Mutational analysis of a minibinder against a DUF4398 domain-containing protein

The target was the DUF4398 domain-containing protein of Thiohalomonas denitrificans.

Target sequence: MVSLSRMTGALALLALAGGCTGPQFTEPPTVSLSDAEQALEEAHATRAAEFAALEVQMAEDKLKQARSIAASEEPSNRSRHLAEQAEIDARLAIMKAETERLQQIKRQLEENIELLREELDS

Starting binder sequence: STREGIREGLREALREVENPEPRSPEQPAKGAAFTYFLQRSQRPLAALSDEPDNPAALRELIALLEVSLEILDDIIAIEEAAR

Computed backbone of the complex, before any changes:
């Protein structure tokens, strides 16, 4: 029978130090920062800086600010909210860039067809 | 020249559609169809290099590009609907 009373004493000390968990605890920004970093990495892989440069820049600026706040070692809803906004901006950049790339190809095909029709009719 | 501009544009279009990020199951099939018809355009383009006024080659090229454009419109509509 090993040391149940020592286990009980250790739990009591932890209970006295506990009090930081609850529904009002500020959520750490670690998941939000990771999600934003992943979304920006995807945006760069899909060439969004070429087709949606403003949205990429906005996302990068917000992520930089969120990281700076998180590095202060205090939990902050501001850091989490900025990271969430950075992810949104990065995902908007991806969506905009995909559509703009395809629209550019469409315009090019339309121009080619018109030029060829003019040659045929001449 | 206008014809060389068209050739360069078709090569670029093939590269740009080659690896789309799919948002639905039907988009990879539409990308493959777009690539197929656009690649078929190489034959009438080659004929126009040898005979620049060849009306059959011009009609064939126009028809293939029009099919490619219809498929591209479908791809764009799928992308916009997924937003």
């Amino acid at each position: 029978m090993v040391s149940l009373s020592r286990m009980t004493g250790a739990l009591a000390l932890l209970a006295l130090a506990g009090g930081c968990t609850g529904p009002q605890f500020t959520e750490p920004p670690t998941v939000s920062l990771s999600d934003a970093e992943q979304a920006l990495e995807e945006a760069h892989a899909t060439r969004a800086a070429e087709f949606a440069a403003l949205e990429v820049q906005m996302a990068e600026d917000k992520l930089k600010q969120a990281r700076s706040i998180a590095a202060s070692e205090e939990p902050s809803n501001r850091s989490r909210h900025l990271a969430e906004q950075a992810e949104i901006d990065a995902r908007l950049a991806i969506m905009k860039a995909e559509t703009e790339r395809l629209q550019q190809i469409k315009r090019q095909l339309e121009e080619n067809i018109e030029l060829l029709r003019e040659e045929l009719d001449s | 020249s206008t014809r060389e501009g068209i050739r360069e544009g078709l090569r670029e279009a093939l590269r740009e559609v080659e690896n789309p990020e799919p948002r639905s199951p039907e988009q990879p099939a539409k990308g493959a169809a777009f690539t197929y018809f656009l690649q078929r355009s190489q034959r009438p383009l080659a004929a126009l290099s040898d005979e620049p006024d060849n009306p059959a080659a011009l009609r064939e090229l126009i028809a293939l590009l029009e099919v490619s454009l219809e498929i591209l419109d479908d791809i764009i509509a799928i992308e916009e609907a997924a937003r």

All structures and binding effects were computed rather than measured.

(1) Per the model, mutating binder Glu66 to Lys, Leu69 to Ile, Leu72 to Phe and Ala82 to Phe probably impaired target recognition severely, and the starting design remained the incumbent. On the binder's third helix, Glu66 had formed a salt bridge with target Arg117, while the leucines covered target residues from Leu102 to Glu110. The mutant could not be placed reliably, so charge repulsion and crowding were only possible causes.

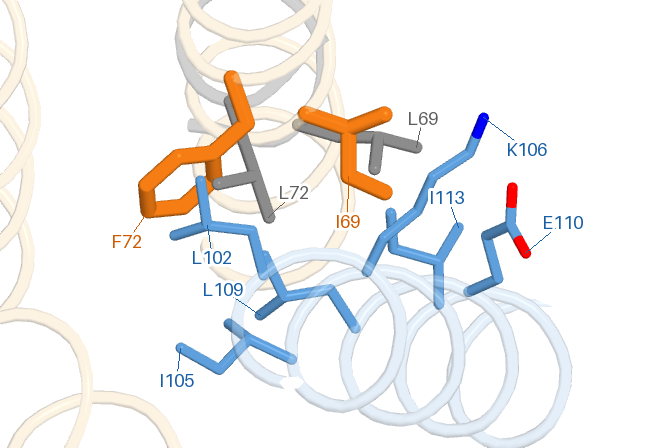
Leu69 to Ile and Leu72 to Phe, overlaid on the earlier pose, with old side chains gray, new ones orange and target residues, including Leu102, Lys106 and Leu109, blue. These views use one predicted model apiece and draw its polar contacts as dashes; a bond that most other predictions lack is treated as absent in the text.

(2) When Arg59 to Met and Leu69 to Gln were put into the binder, predicted affinity fell, and the mutant was discarded. Met59 preserved the contact with target Leu120. Gln69 hydrogen-bonded to target Glu110 and touched Ile113, but gave up the leucine's packing against target Lys106 and Leu109. Binder Arg23 also lost its salt bridge to target Glu98. The new polar contact may have been poor compensation, although neither mutation was tested alone.

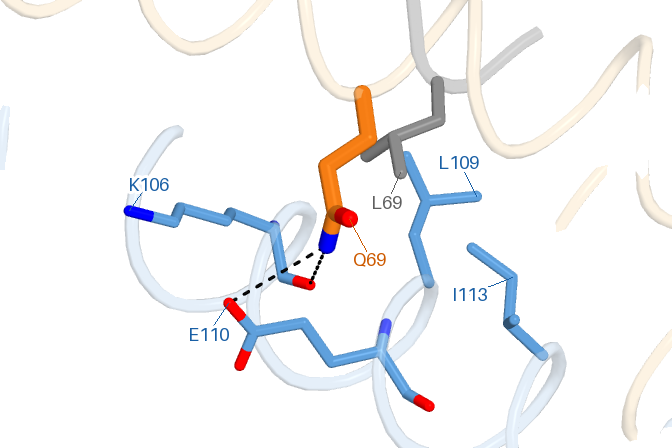
Leu69 to Gln beside target Lys106, Leu109, Glu110 and Ile113.

(3) Within the binder, changing Leu58 to Phe, Leu61 to Ala, Ile62 to Thr and Leu72 to Pro greatly decreased predicted affinity, and the incumbent stood. The first three residues had covered target Leu116, Arg117, Glu119 and Leu120, and Leu72 had met target Leu102, Ile105 and Lys106. No dependable complex emerged. Reduced hydrophobic surface and a helix-breaking proline were both plausible causes.

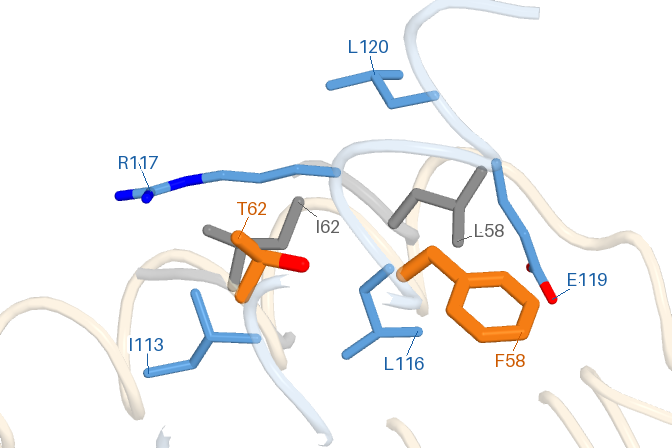
Leu58 to Phe and Ile62 to Thr, overlaid on the earlier pose near target Leu116, Arg117, Glu119 and Leu120.

(4) The binder with Glu16 to Tyr and Ile76 to Thr was a weaker predicted hit than the incumbent and was dropped. On the first helix, Tyr16 traded salt bridges with target Arg47 and Arg101 for a hydrogen bond to the Glu98 backbone, and lay against Arg101, Leu102 and Ile105. Thr76 only grazed target Gln103, whereas isoleucine had engaged Leu102, Gln103 and Lys106. This lost packing may have mattered, but its effect was not isolated.

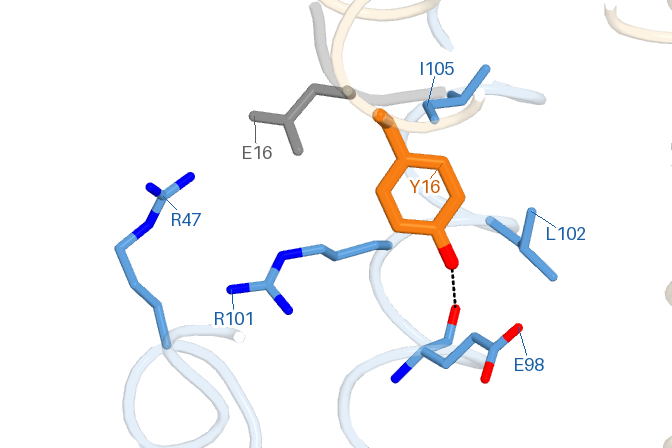
Glu16 to Tyr among target Arg47, Glu98, Arg101, Leu102 and Ile105.

(5) Swapped into the incumbent, Arg3 to Ala and Asp73 to Glu did not appreciably alter predicted binding and were not kept. The respective salt bridges to target Glu119 and Lys106 disappeared. The longer Glu73 rested on target Lys106 but approached the similarly charged Glu110, while binder Glu79 no longer sat close to target Glu98. Either the bridges contributed little or the changes offset one another.

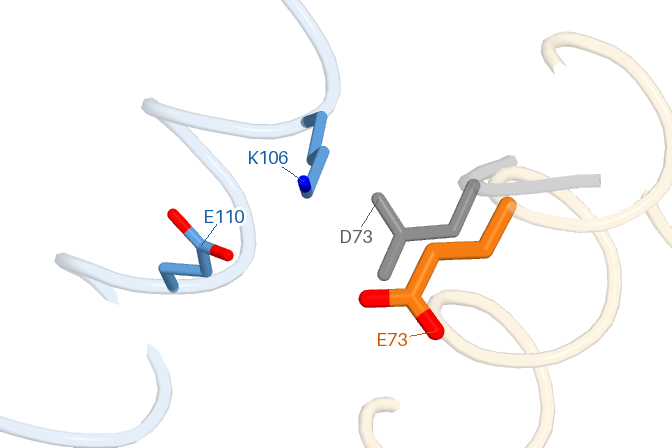
Asp73 to Glu with target Lys106 and Glu110.

(6) Following mutation of Glu16 to Phe and Arg23 to Ile, predicted binding was essentially unaltered, and the incumbent stayed. Phe16 retained packing against target Arg101 and Ile105 without the glutamate's salt bridges. In the adjoining loop, Ile23 touched target Leu102 in place of Met95 and Glu98. Nonpolar contacts thus seemed able to substitute for charge pairs here.

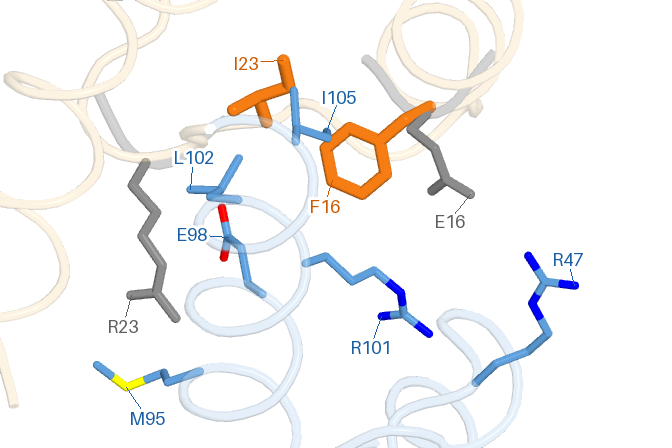
Glu16 to Phe and Arg23 to Ile near target Met95, Glu98, Arg101, Leu102 and Ile105.

(7) Per the model, Leu58 to Asn with Leu69 to Ala probably left target recognition intact, and neither was carried forward. Asn58 hydrogen-bonded to the backbone of target Leu116 and still met Leu120. Ala69 only brushed target Leu109, relinquishing Lys106 and Glu110. Unless Asn58 concealed a loss, a large side chain at binder position 69 was dispensable.

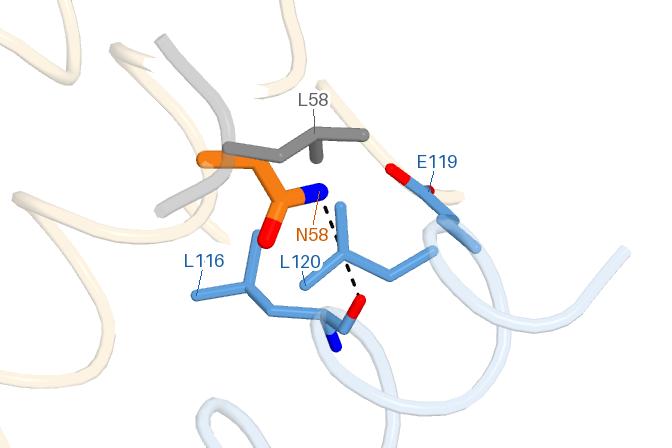
Leu58 to Asn beside target Leu116, Glu119 and Leu120.

(8) The binder with Leu58 to His was predicted to be a hit comparable to the incumbent, which was retained. Histidine maintained contact with target Glu119 and Leu120 and added packing and a backbone hydrogen bond at Leu116. Losses elsewhere, including the salt bridge from binder Arg23 to target Glu98, may have cancelled any benefit.

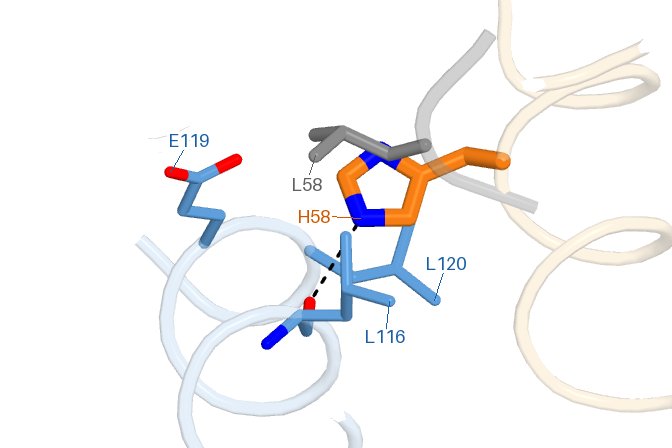
Leu58 to His with target Leu116, Glu119 and Leu120.

(9) Within the binder, changing Glu16 to Thr, Glu21 to Pro, Arg23 to His and Glu79 to Gln increased predicted affinity, and this mutant became the incumbent. Gln79 replaced a like-charge encounter with target Glu98 by a hydrogen bond. Thr16 lost the salt bridges but stayed against target Arg101 and Ile105, and binder Ala13 also reached Ile105. The loop residues Pro21 and His23 made no persistent target contact in this complex. Relief of repulsion was a reasonable explanation, although no single mutation could be credited.

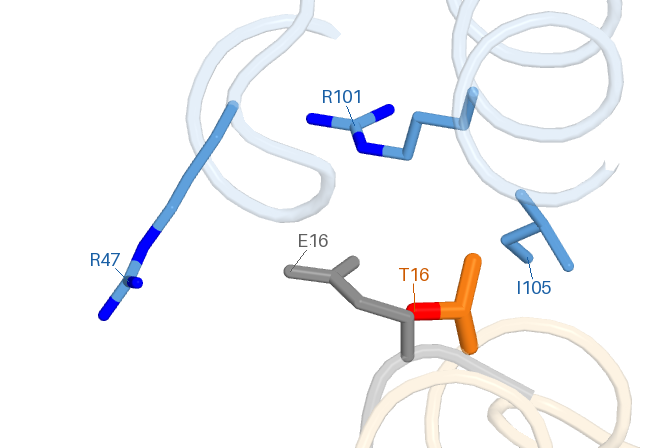
Glu16 to Thr near target Arg47, Arg101 and Ile105.

(10) The binder with Phe34 to Val and Pro52 to Tyr was a weaker predicted hit than the incumbent and was set aside. Phe34 had reached target Leu109 from the second helix, which the shorter valine failed to do. Tyr52, in a loop, lost the proline's marginal contact with target Glu119. Besides removing contacts, either mutation might have loosened the binder's own fold.

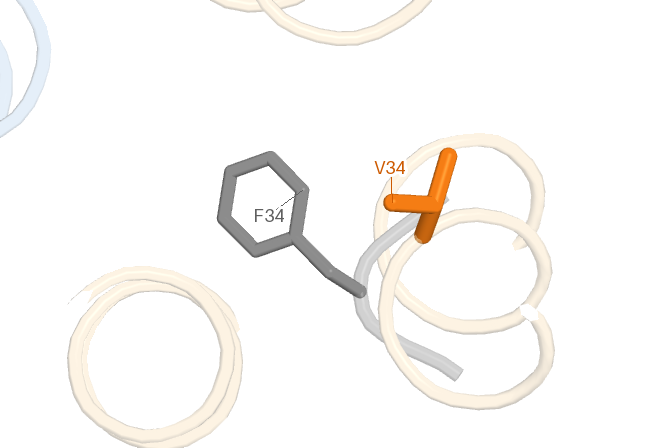
Phe34 to Val, with the old binder overlaid on the new pose and no target residue near enough to draw.

(11) Swapped into the incumbent, Gly5 to Tyr left predicted binding about the same and was not adopted. Glycine had offered no lasting contact from the first helix, whereas tyrosine hydrogen-bonded to target Glu111 and lay against it and Leu115. The contacts did not explain the absence of a gain.

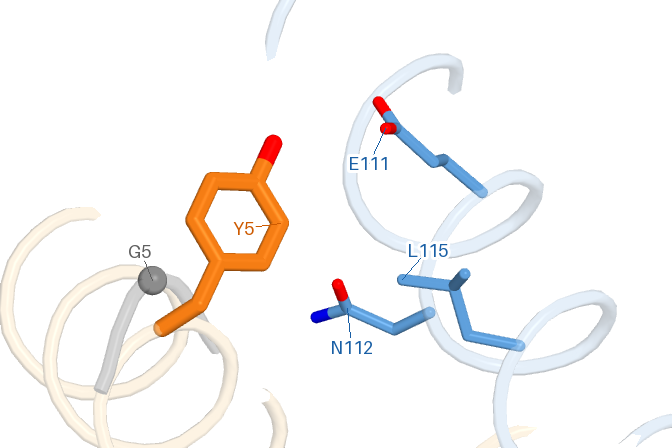
Gly5 to Tyr beside target Glu111, Asn112 and Leu115.

(12) Following mutation of Leu58 to Lys and Arg83 to Met, predicted binding was enhanced, and both mutations entered the incumbent. Lys58 preserved packing against target Glu119 and Leu120 and added a salt bridge to Glu119, as its long, positively tipped chain allowed. At the binder's C terminus, arginine had touched only target Met95, but the flexible, nonpolar methionine spread across Leu92, Met95, Lys96 and Thr99. Either gain could have outweighed the lost contact between binder Arg59 and target Leu120.

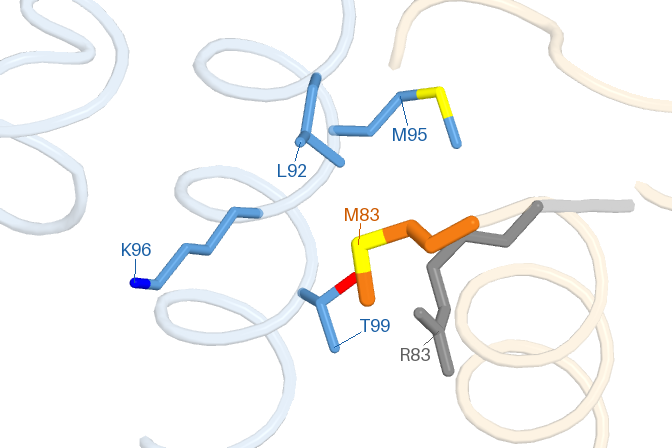
Arg83 to Met among target Leu92, Met95, Lys96 and Thr99.

(13) Per the model, Phe34 to Gly, Arg59 to Glu, Leu61 to Met and Ile76 to Leu together probably impaired recognition severely, and all were rejected. Gly34 lost target Leu109, while Glu59 and Met61 met target Leu120 and Leu116, respectively. Leu76 kept target Leu102 and Gln103 but exchanged Lys106 for Thr99. The binder shifted, separating its Ile6 and Ala13 from target Asn112 and Ile105. This second setback involving Phe34 suggested, without proving, a supporting role for its ring.

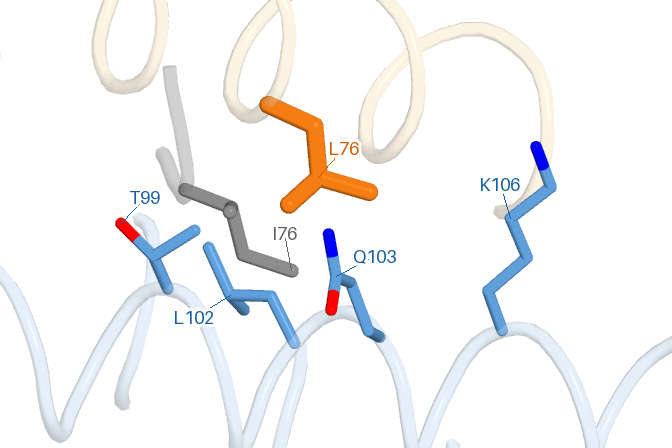
Ile76 to Leu near target Thr99, Leu102, Gln103 and Lys106, with the old binder overlaid on the new pose.

(14) When Leu38 to Phe and Gln79 to Met were put into the binder, predicted affinity held, and the incumbent was unchanged. Phe38 lost a faint second-helix contact with target Leu109. Met79 settled against target Met95, Glu98 and Thr99, which Gln79 only skimmed in this incumbent, while binder Phe34 parted from target Leu109. The result was consistent with position 79 accepting different uncharged side chains.

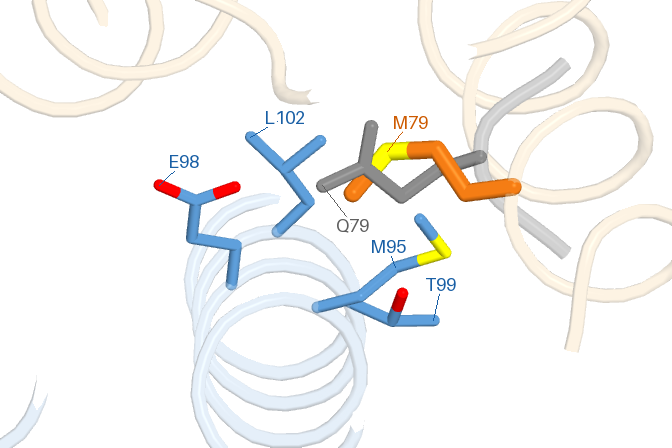
Gln79 to Met with target Met95, Glu98, Thr99 and Leu102.

(15) Within the binder, the Leu10 to Val mutation did not noticeably alter predicted affinity and was not retained. This first-helix leucine had scarcely reached target Leu109, and valine made no sustained contact. Binder Leu69 also lost its packing against target Leu109, suggesting that neither contact was essential.

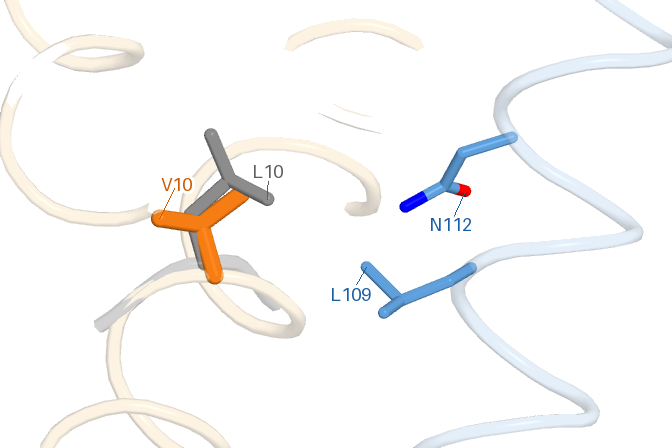
Leu10 to Val near target Leu109 and Asn112.

(16) The binder with Ile75 to Thr was a far weaker predicted hit than the incumbent and was discarded. The local contact did not explain this, since threonine rested on target Leu102, which isoleucine had hardly reached. Elsewhere, binder Lys30 gained a salt bridge to target Glu98, but binder Arg3, Ile6 and Ala13 lost their respective contacts with target Glu119, Asn112 and Ile105. A smaller, polar residue in the third helix may have disturbed the internal packing that positioned the first.

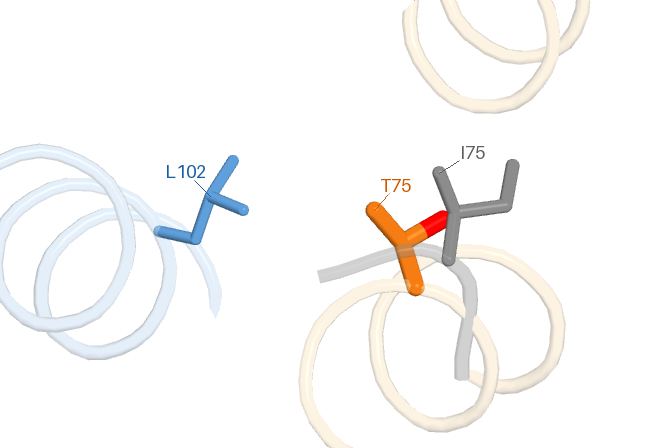
Ile75 to Thr beside target Leu102, with the old binder overlaid on the new pose.

(17) Swapped into the incumbent, Leu69 to Trp and Glu80 to His made little difference to predicted binding and were left out. Trp69 still covered target Lys106, Leu109 and Glu110 and added a hydrogen bond to Glu110. His80 stayed on target Thr99 but lost the glutamate's hydrogen bond to Gln103, and binder Phe34 withdrew from target Leu109. Position 69 apparently had room for a bulky ring.

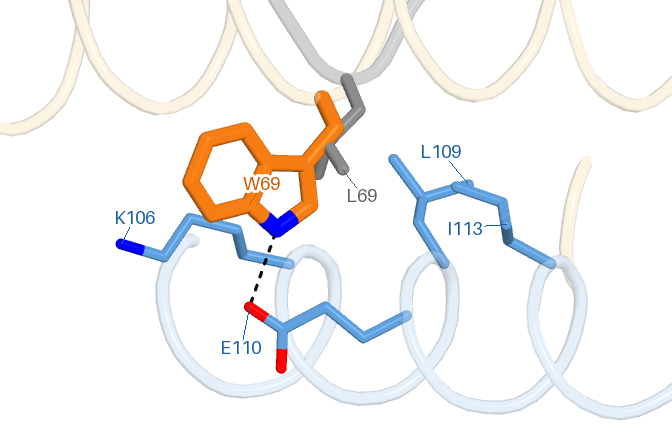
Leu69 to Trp among target Lys106, Leu109, Glu110 and Ile113.

(18) Following mutation of Pro20 to Ile, predicted binding was enhanced, and the mutant became the incumbent. The loop proline had made no stable target contact, whereas isoleucine packed against target Glu98 and Leu102. Binder Glu12 and Thr16 gained contacts with target Ile105 and Arg101, respectively, although binder Pro21 left target Glu98 and binder Glu80 lost its hydrogen bond to target Gln103. The gain belonged to this single mutation and probably reflected fuller burial of target Leu102 or a resettled loop.

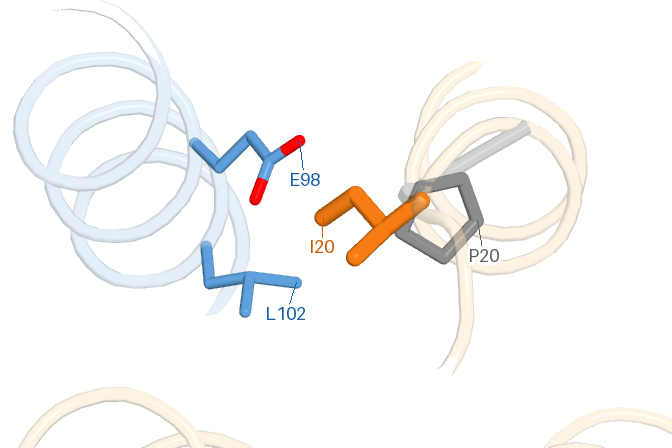
Pro20 to Ile beside target Glu98 and Leu102.

Mutant 18 was the best design overall and was predicted to bind far better than the starting binder. It carried Glu16 to Thr, Pro20 to Ile, Glu21 to Pro, Arg23 to His, Leu58 to Lys, Glu79 to Gln and Arg83 to Met.

Final binder sequence: STREGIREGLREALRTVENIPPHSPEQPAKGAAFTYFLQRSQRPLAALSDEPDNPAAKRELIALLEVSLEILDDIIAIQEAAM

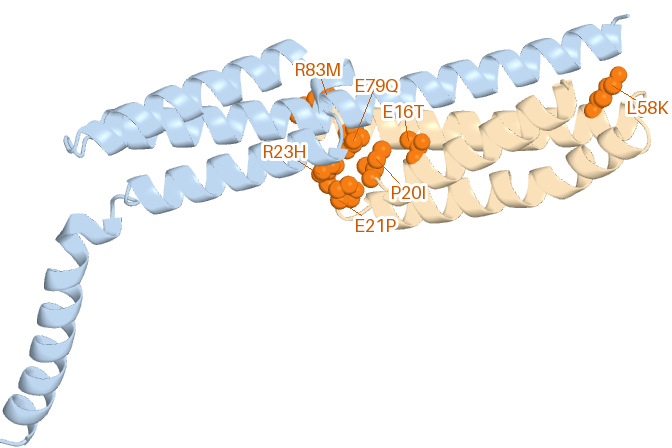
The final complex, with the target pale blue, the binder pale orange and side chains differing from the start shown as orange spheres.

The predictions favored a binder that covered the target's helical face from Leu92 to Leu120 with largely nonpolar side chains. The third helix carried most of the interface, with binder Leu61, Ile62 and Leu65 over target Ile113 and Leu116, and binder Leu72 and Ile76 around target Leu102 and Lys106. Between them, position 69 tolerated alanine and tryptophan, though the mutant containing glutamine fared worse. Coverage was usefully extended by a hydrophobic residue at binder position 20 and possibly by methionine at 83.

Along the edges, the favored combination placed binder Lys58 by target Glu119, an uncharged residue at binder position 79 by target Glu98, and binder Thr16 against target Arg101 and Ile105. It retained acidic binder residues at 66 and 73, opposite target Arg117 and Lys106, although added polar contacts did not reliably help. The predictions argued most directly against replacing the nonpolar binder Ile75 with threonine. With less certainty, because the mutations came in groups, they also disfavored shrinking binder Phe34, replacing Leu72 or Ile76, reversing the charge at position 66, and introducing proline into the third helix.